Design review of a minibinder against phosphoheptose isomerase

A leucine on one of the target's helices, set among a proline, alanines and other nonpolar residues, marked the binding site on phosphoheptose isomerase from Planctomycetota. Charged side chains bordered this patch.

Target sequence: MEDLISKLIAEHRAALDRMDAARRGELREAAKLLSDCFKAGGAVYICGNGGSAADAQHIAGELTGRYLRERRALNCIALTVNTSNLTAIGNDYDFERVFARQVEAHGRRGDVLWAISTSGKSANVLRAIEAAKKLGMMVLGFAGATGGPMAALCDVCYRAPCETTYGIQQLHELGYHVVCDLVERAAEE

Starting binder, 64 residues: SERERRFAKFSELFDAFLERAEEVGGEEAVRYFEARIEAYGEDLHEVEYRFLASARKLRAYEAS

Predicted complex (target, then binder):
């Protein structure tokens, strides 16, 4: 029993130690990308599956609501929360298109797609990236250590330095709260 | 239309990248696309340019 809990805590500690200058730079660039988008009057759309779908709506709450500071509302929308969109698109087309079709409907040049995929291989996330690029949107990625094919498709990609899904998501939560803090501070200016 | 032709070309490029990345991994697929980037030159539409620029940008970032 001590072995498992102590092991998992030690794994998390080791993952934090791998947050080097490059990973920190990725978070800084992510915040700049979003801040520039918001300053230009653009919107940020977020997608991901499973735990990353929860992350998408968590992030949207931090930015449209607020995280730590009083400031103007920021236009950030999770593509993971409208069950009619998810079920209708999934049923009438396929599940690969559940995010891409929403991007096609809402995205405009200058907006940002925030794509979250721990494997970097999630088909519906990759299709959203394709749609975003066709519209002239920028792409922010959150992925795992390898980044998968997704990392090469992003304008900025934070590659959490973990291999397991749960470890990646732990560092994604750290990462997007860092990004939200930086973006919120930039919005005061 | 010209827009439709460009988007079809972009989708073909996008699908080829995904297929290659599944076979050999993202980093090797990027190298594969660098050769294709040279083939397109400066006549690319903004959408196609942004796709290729992202691949080049990631490679430059990882090298630093």
């Amino acid at each position: 029993m001590e072995d498992l809990i102590s092991k998992l805590i030690a794994e998390h500690r080791a993952a934090l130690d791998r947050m080097d200058a490059a990973r920190r730079g990725e978070l800084r660039e992510a915040a700049k990308l979003l801040s520039d988008c918001f300053k230009a009057g653009g919107a940020v759309y977020i997608c991901g599956n499973g735990g990353s779908a929860a992350d998408a709506q968590h992030i949207a709450g931090e930015l449209t609501g607020r995280y730590l500071r009083e400031r103007r509302a920021l236009n950030c929308i999770a593509l993971t929360v409208n069950t009619s969109n998810l079920t209708a698109i999934g049923n009438d087309y396929d599940f690969e298109r559940v995010f891409a079709r929403q991007v096609e409907a809402h995205g405009r040049r200058g907006d940002v797609l925030w794509a979250i995929s721990t494997s970097g291989k999630s088909a519906n996330v990759l299709r959203a990236i394709e749609a975003a690029k066709k519209l002239g949107m920028m792409v922010l990625g959150f992925a795992g250590a390898t980044g998968g094919p997704m990392a090469a498709l992003c304008d900025v990609c934070y590659r959490a330095p973990c291999e397991t899904t749960y470890g990646i998501q732990q560092l994604h939560e750290l990462g997007y709260h860092v990004v939200c803090d930086l973006v919120e501070r930039a919005a005061e200016e | 239309s010209e827009r439709e032709r460009r988007f079809a070309k972009f989708s073909e490029l996008f699908d080829a990248f995904l297929e290659r990345a599944e076979e050999v991994g993202g980093e090797e697929a990027v190298r594969y696309f660098e050769a294709r980037i040279e083939a397109y030159g400066e006549d690319l539409h903004e959408v196609e340019y942004r796709f290729l620029a992202s691949a080049r940008k990631l490679r430059a970032y990882e090298a630093s």

All structures and binding outcomes described here were computed by a structure prediction model, and none was measured experimentally.

The starting binder met the target with its first and third helices. Each round made substitutions in the baseline, the best binder up to that point.

In round 1, Phe14→Tyr, Phe51→Met and Glu62→Arg together came out behind in the prediction. Binder Phe14 had rested against target Leu126, Ile129, Glu130 and Leu153, binder Phe51 against target Lys133 and Leu153, and binder Glu62 had formed a salt bridge with target Arg159. The variant could not be placed reliably. A hydroxyl among nonpolar residues, a lost ring or a reversed charge could each have been responsible. The starting design remained the baseline.

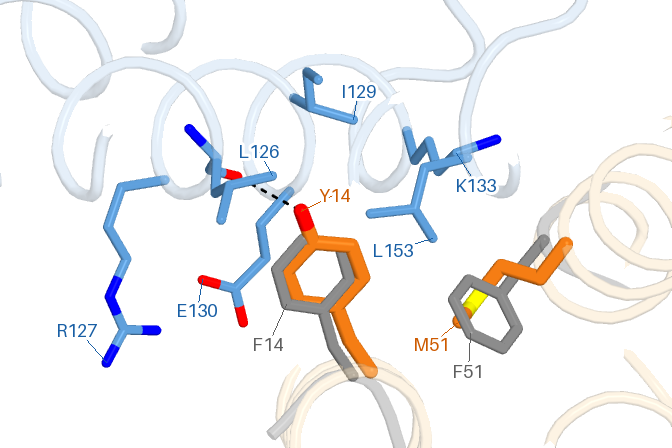
Phe14→Tyr and Phe51→Met, with old side chains in gray, new ones in orange, and target residues including Leu126, Lys133 and Leu153 in blue. Dashes in these pictures mark polar contacts in a single prediction; the discussion ignores those that don't recur across predictions.

Round 2 made Ser54→Ala in the third helix, which was predicted to stabilize the complex greatly. The serine had hydrogen-bonded to target Lys133 and Asp155, whereas the alanine only grazed target Ala152 and Leu153. The binder shifted, and its Arg50 lost a hydrogen bond to the backbone of target Met137 and a salt bridge with target Asp155. In exchange, binder Lys57 settled against target Ala152 and hydrogen-bonded to the backbone of target Cys154, while binder Tyr61 reached target Ala151. Removing the hydroxyl probably let the helix sit better on this nonpolar stretch. The variant became the baseline.

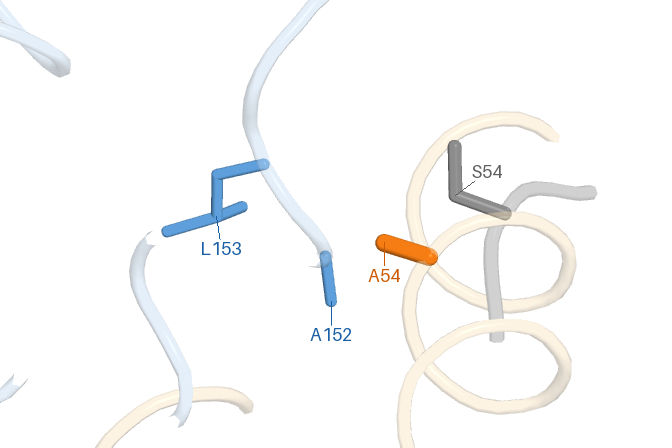
Ser54→Ala near target Ala152 and Leu153, with the old binder overlaid on the new pose.

Ala60→Glu, in round 3, left the prediction essentially unchanged. Neither side chain at this third-helix position kept contact with the target, so the added charge presumably had no partner. It was not retained.

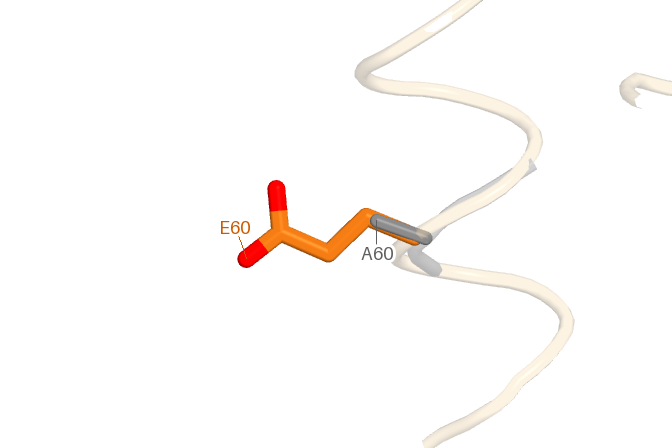
Ala60→Glu, with no target residue near enough to draw.

Round 4 paired Leu44→Ala in a loop with Val47→Phe in the third helix, and the modelled interface improved. Neither position engaged the target consistently in the baseline or the variant, so the contacts did not explain the gain. Both substitutions were carried forward.

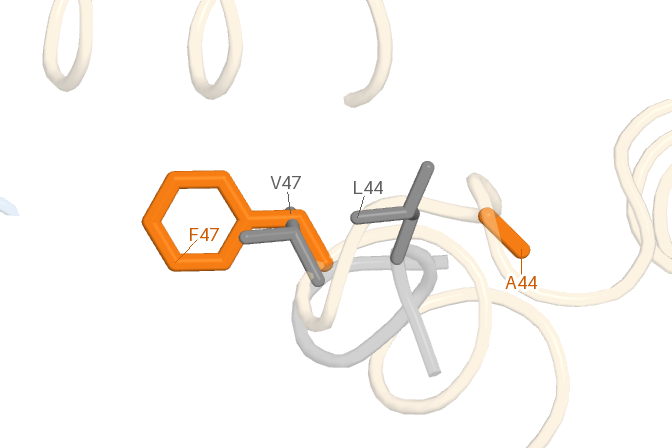
Leu44→Ala and Val47→Phe, with the old binder overlaid on the new pose and no target residue in range.

In round 5, Ser11→Ala was computed to be unfavorable. From the first helix, the serine had hydrogen-bonded to target Glu130 and Lys134, which the alanine merely brushed. Unlike at binder position 54, losing the hydroxyl brought no compensating contacts, which likely explained the setback. The serine stayed.

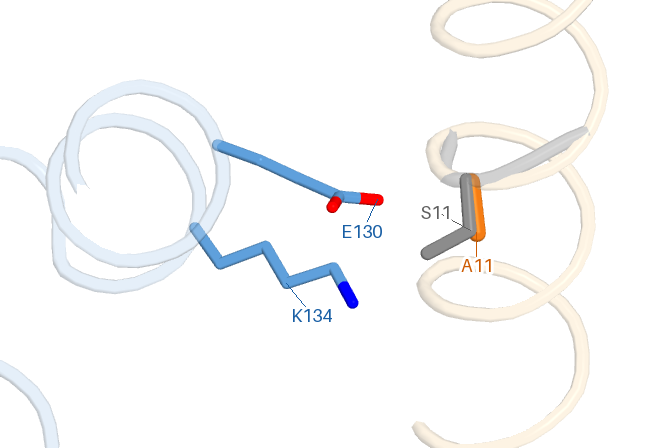
Ser11→Ala beside target Glu130 and Lys134.

Round 6 tried Phe7→Asp, one helical turn earlier, and came out level with the baseline. The aspartate lay against target Lys134 as the phenylalanine had, suggesting that this contact did not require an aromatic ring. The baseline was kept.

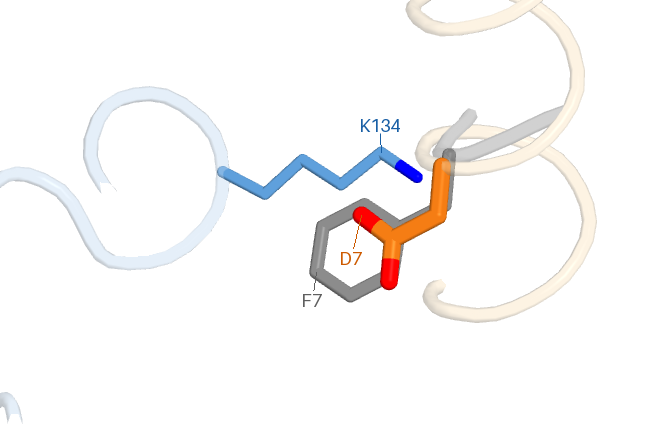
Phe7→Asp next to target Lys134.

With Leu18→Asp and Tyr61→Arg, the round 7 variant was expected to be a much weaker binder. Binder Leu18 had leaned on target Leu126, and binder Tyr61 on target Ala151 and Arg159. No dependable binding arrangement emerged afterwards. A carboxylate facing a leucine and an arginine facing another arginine were both plausible costs, but they could not be separated. Both substitutions were dropped.

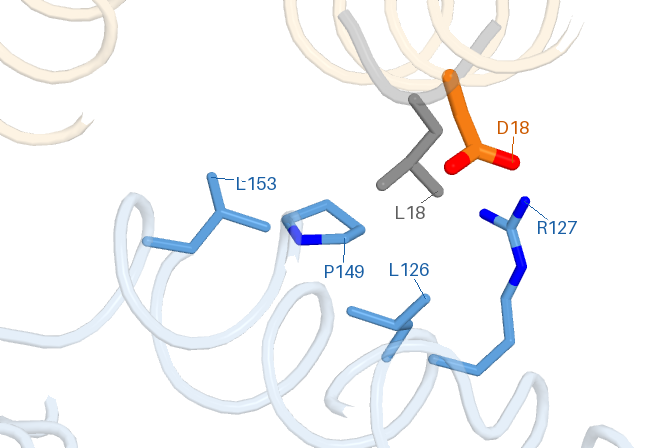
Leu18→Asp overlaid on the earlier pose, near target Leu126, Arg127, Pro149 and Leu153.

Round 8 combined Phe7→Val with Phe14→Asp and was predicted to destabilize the complex severely. Binder Phe7 had touched target Lys134, and binder Phe14 had covered target Leu126, Glu130 and Leu153. The variant's placement was uncertain, and it was discarded. Since position 7 had already tolerated losing its ring, Phe14→Asp was the likelier cause: it would put a negative charge beside leucines and a glutamate.

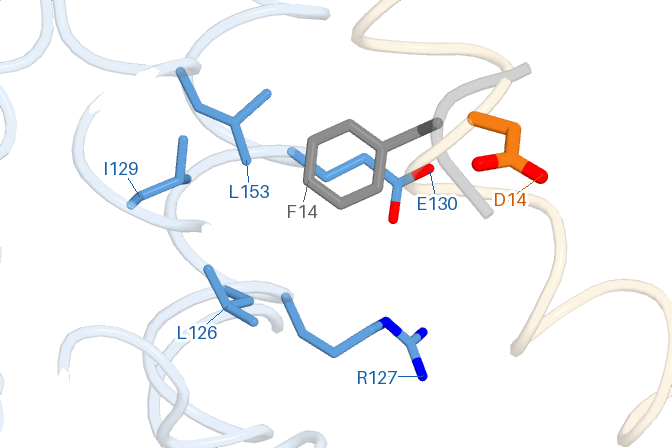
Phe14→Asp among target Leu126, Arg127, Ile129, Glu130 and Leu153.

Phe14→Lys, Asp15→Trp and Lys57→Tyr, in round 9, fell far behind in the prediction. They removed the ring from the target's leucines, the acid that paired with target Arg127, and the lysine that met target Ala152 and Cys154. Any of these losses could have mattered, and the variant gave no trustworthy pose to distinguish them. The baseline stood.

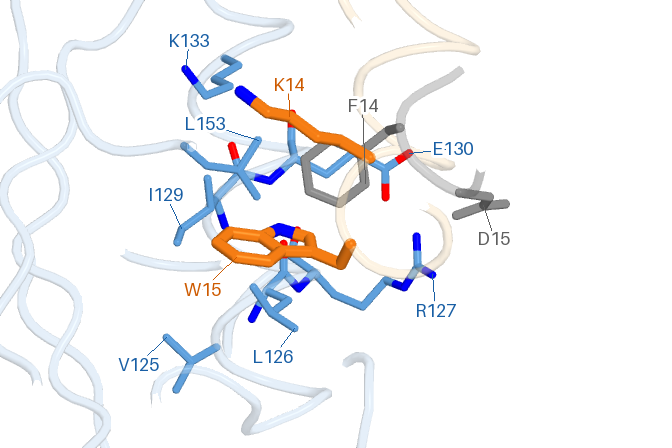
Phe14→Lys and Asp15→Trp overlaid on the earlier pose, near target Leu126, Arg127, Glu130 and Leu153.

Round 10 introduced Ala16→Glu, which was computed to be about neutral. Although its neighbors in the first helix reached the target, this position had no lasting contact with either side chain. The alanine was kept.

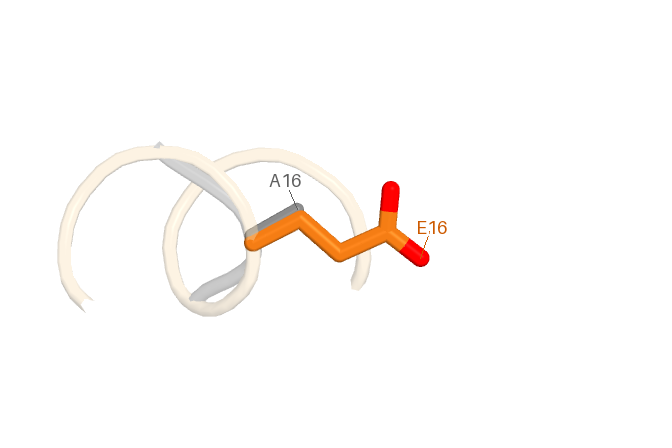
Ala16→Glu, with no target residue close enough to appear.

In round 11, Phe7→Gln made no appreciable difference to the prediction. Glutamine preserved the contact with target Lys134, again pointing to a permissive position. It was not adopted.

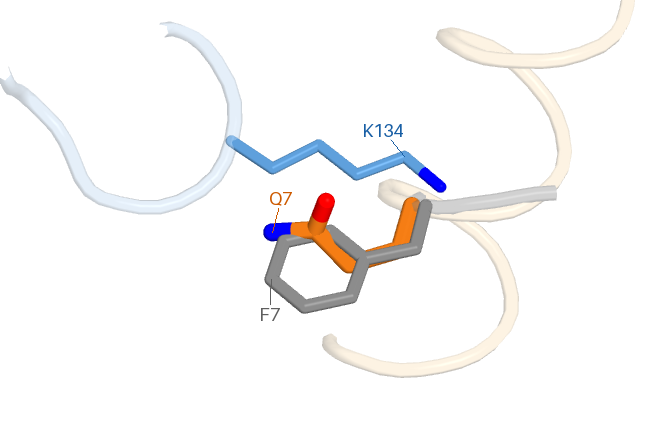
Phe7→Gln alongside target Lys134.

After Phe10→Tyr in round 12, the modelled interface held steady. Both rings lay against target Glu130, Lys133 and Lys134. These polar surroundings apparently accommodated a hydroxyl without gaining from it, and the phenylalanine remained.

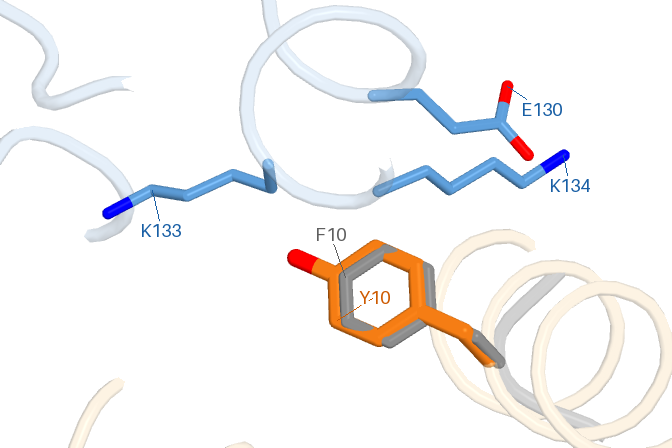
Phe10→Tyr with target Glu130, Lys133 and Lys134.

Round 13 brought together Phe7→Tyr, Phe14→Ser and Tyr61→Gln, and the modelled interface deteriorated sharply. The old side chains had reached target Lys134, the leucine patch, and Ala151 and Arg159, respectively. The variant found no convincing position and was set aside. A small polar serine probably could not replace the ring at binder position 14, though losing the ring at 61 may also have contributed.

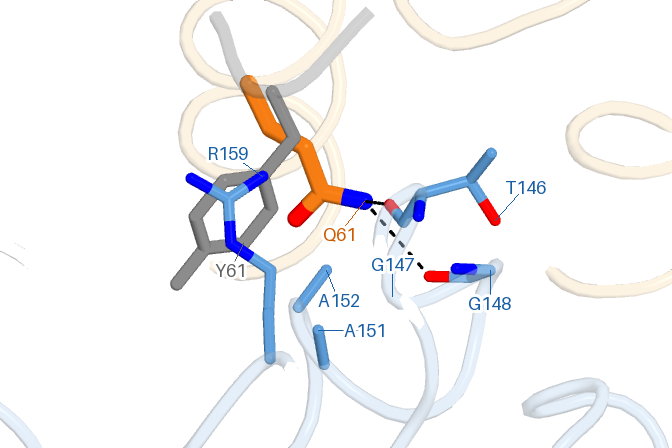
Tyr61→Gln near target Thr146, Ala151, Ala152 and Arg159.

Round 14 brought together Phe7→Asp, Val24→Gly and Glu27→Asp, and came out far ahead in the prediction. Binder Asp7 kept the contact with target Lys134, while binder positions 24, in a loop, and 27, in the second helix, had no persistent target contact before or after. The contacts did not account for the gain. Phe7→Asp alone had been neutral, so the other substitutions or the combination presumably mattered, perhaps through the binder's own conformation. All three entered the baseline.

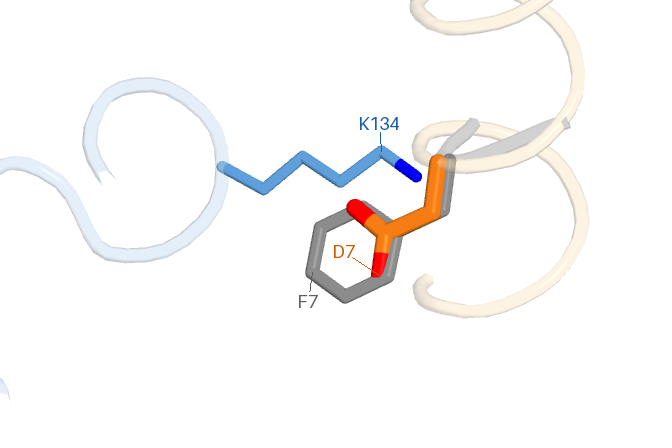
Phe7→Asp beside target Lys134.

In round 15, Phe17→Tyr with Tyr61→Lys was computed to be unfavorable. Binder Tyr17 retained the phenylalanine's contacts with target Pro149 and Leu153 and added a hydrogen bond to the proline's backbone. Binder Lys61 still touched target Ala151 but placed a positive charge near target Arg159, where the tyrosine had rested. Binder Leu18 also lost contact with target Pro149. Repulsion and lost packing may have outweighed the new hydrogen bond, and neither substitution was kept.

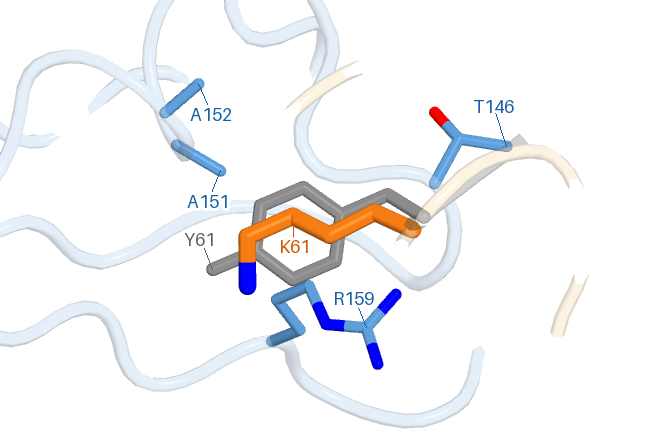
Tyr61→Lys with target Thr146, Ala151, Ala152 and Arg159.

The best design overall was that of round 14, carrying Phe7→Asp, Val24→Gly, Glu27→Asp, Leu44→Ala, Val47→Phe and Ser54→Ala. Its interface was modelled with confidence, and it was expected to be a much stronger binder than the starting design.

Final sequence: SERERRDAKFSELFDAFLERAEEGGGDEAVRYFEARIEAYGEDAHEFEYRFLAAARKLRAYEAS

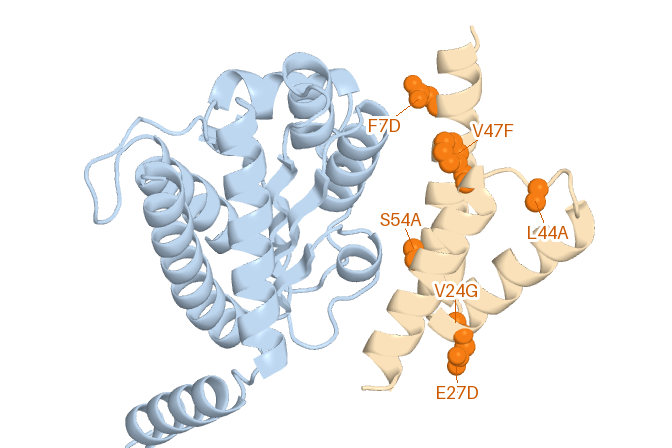
The whole final complex, with the target in pale blue, the binder in pale orange and side chains that differ from the start as orange spheres.

The predictions favored a nonpolar binder face of Phe14, Phe17, Leu18 and Phe51 over target Leu126, Pro149 and Leu153. Every variant that replaced binder Phe14 fell behind, although none changed it alone. Along the charged border, the favored design had an aromatic ring at position 10, a serine at 11 hydrogen-bonding to target Glu130 and Lys134, and an acid at 15 facing target Arg127. On the third helix, alanine was preferred to serine at 54, with binder Lys57 reaching target Ala152 and Cys154 and binder Tyr61 lying on target Ala151 and Arg159. Binder positions 7, 16 and 60 tolerated polar replacements, and some gains came without new contacts at the substituted sites. The predictions argued against removing the hydroxyl of binder Ser11 and, on the less certain evidence of combined substitutions, against polar or charged side chains at 14, an acid at 18, or a positive charge at 61 beside target Arg159.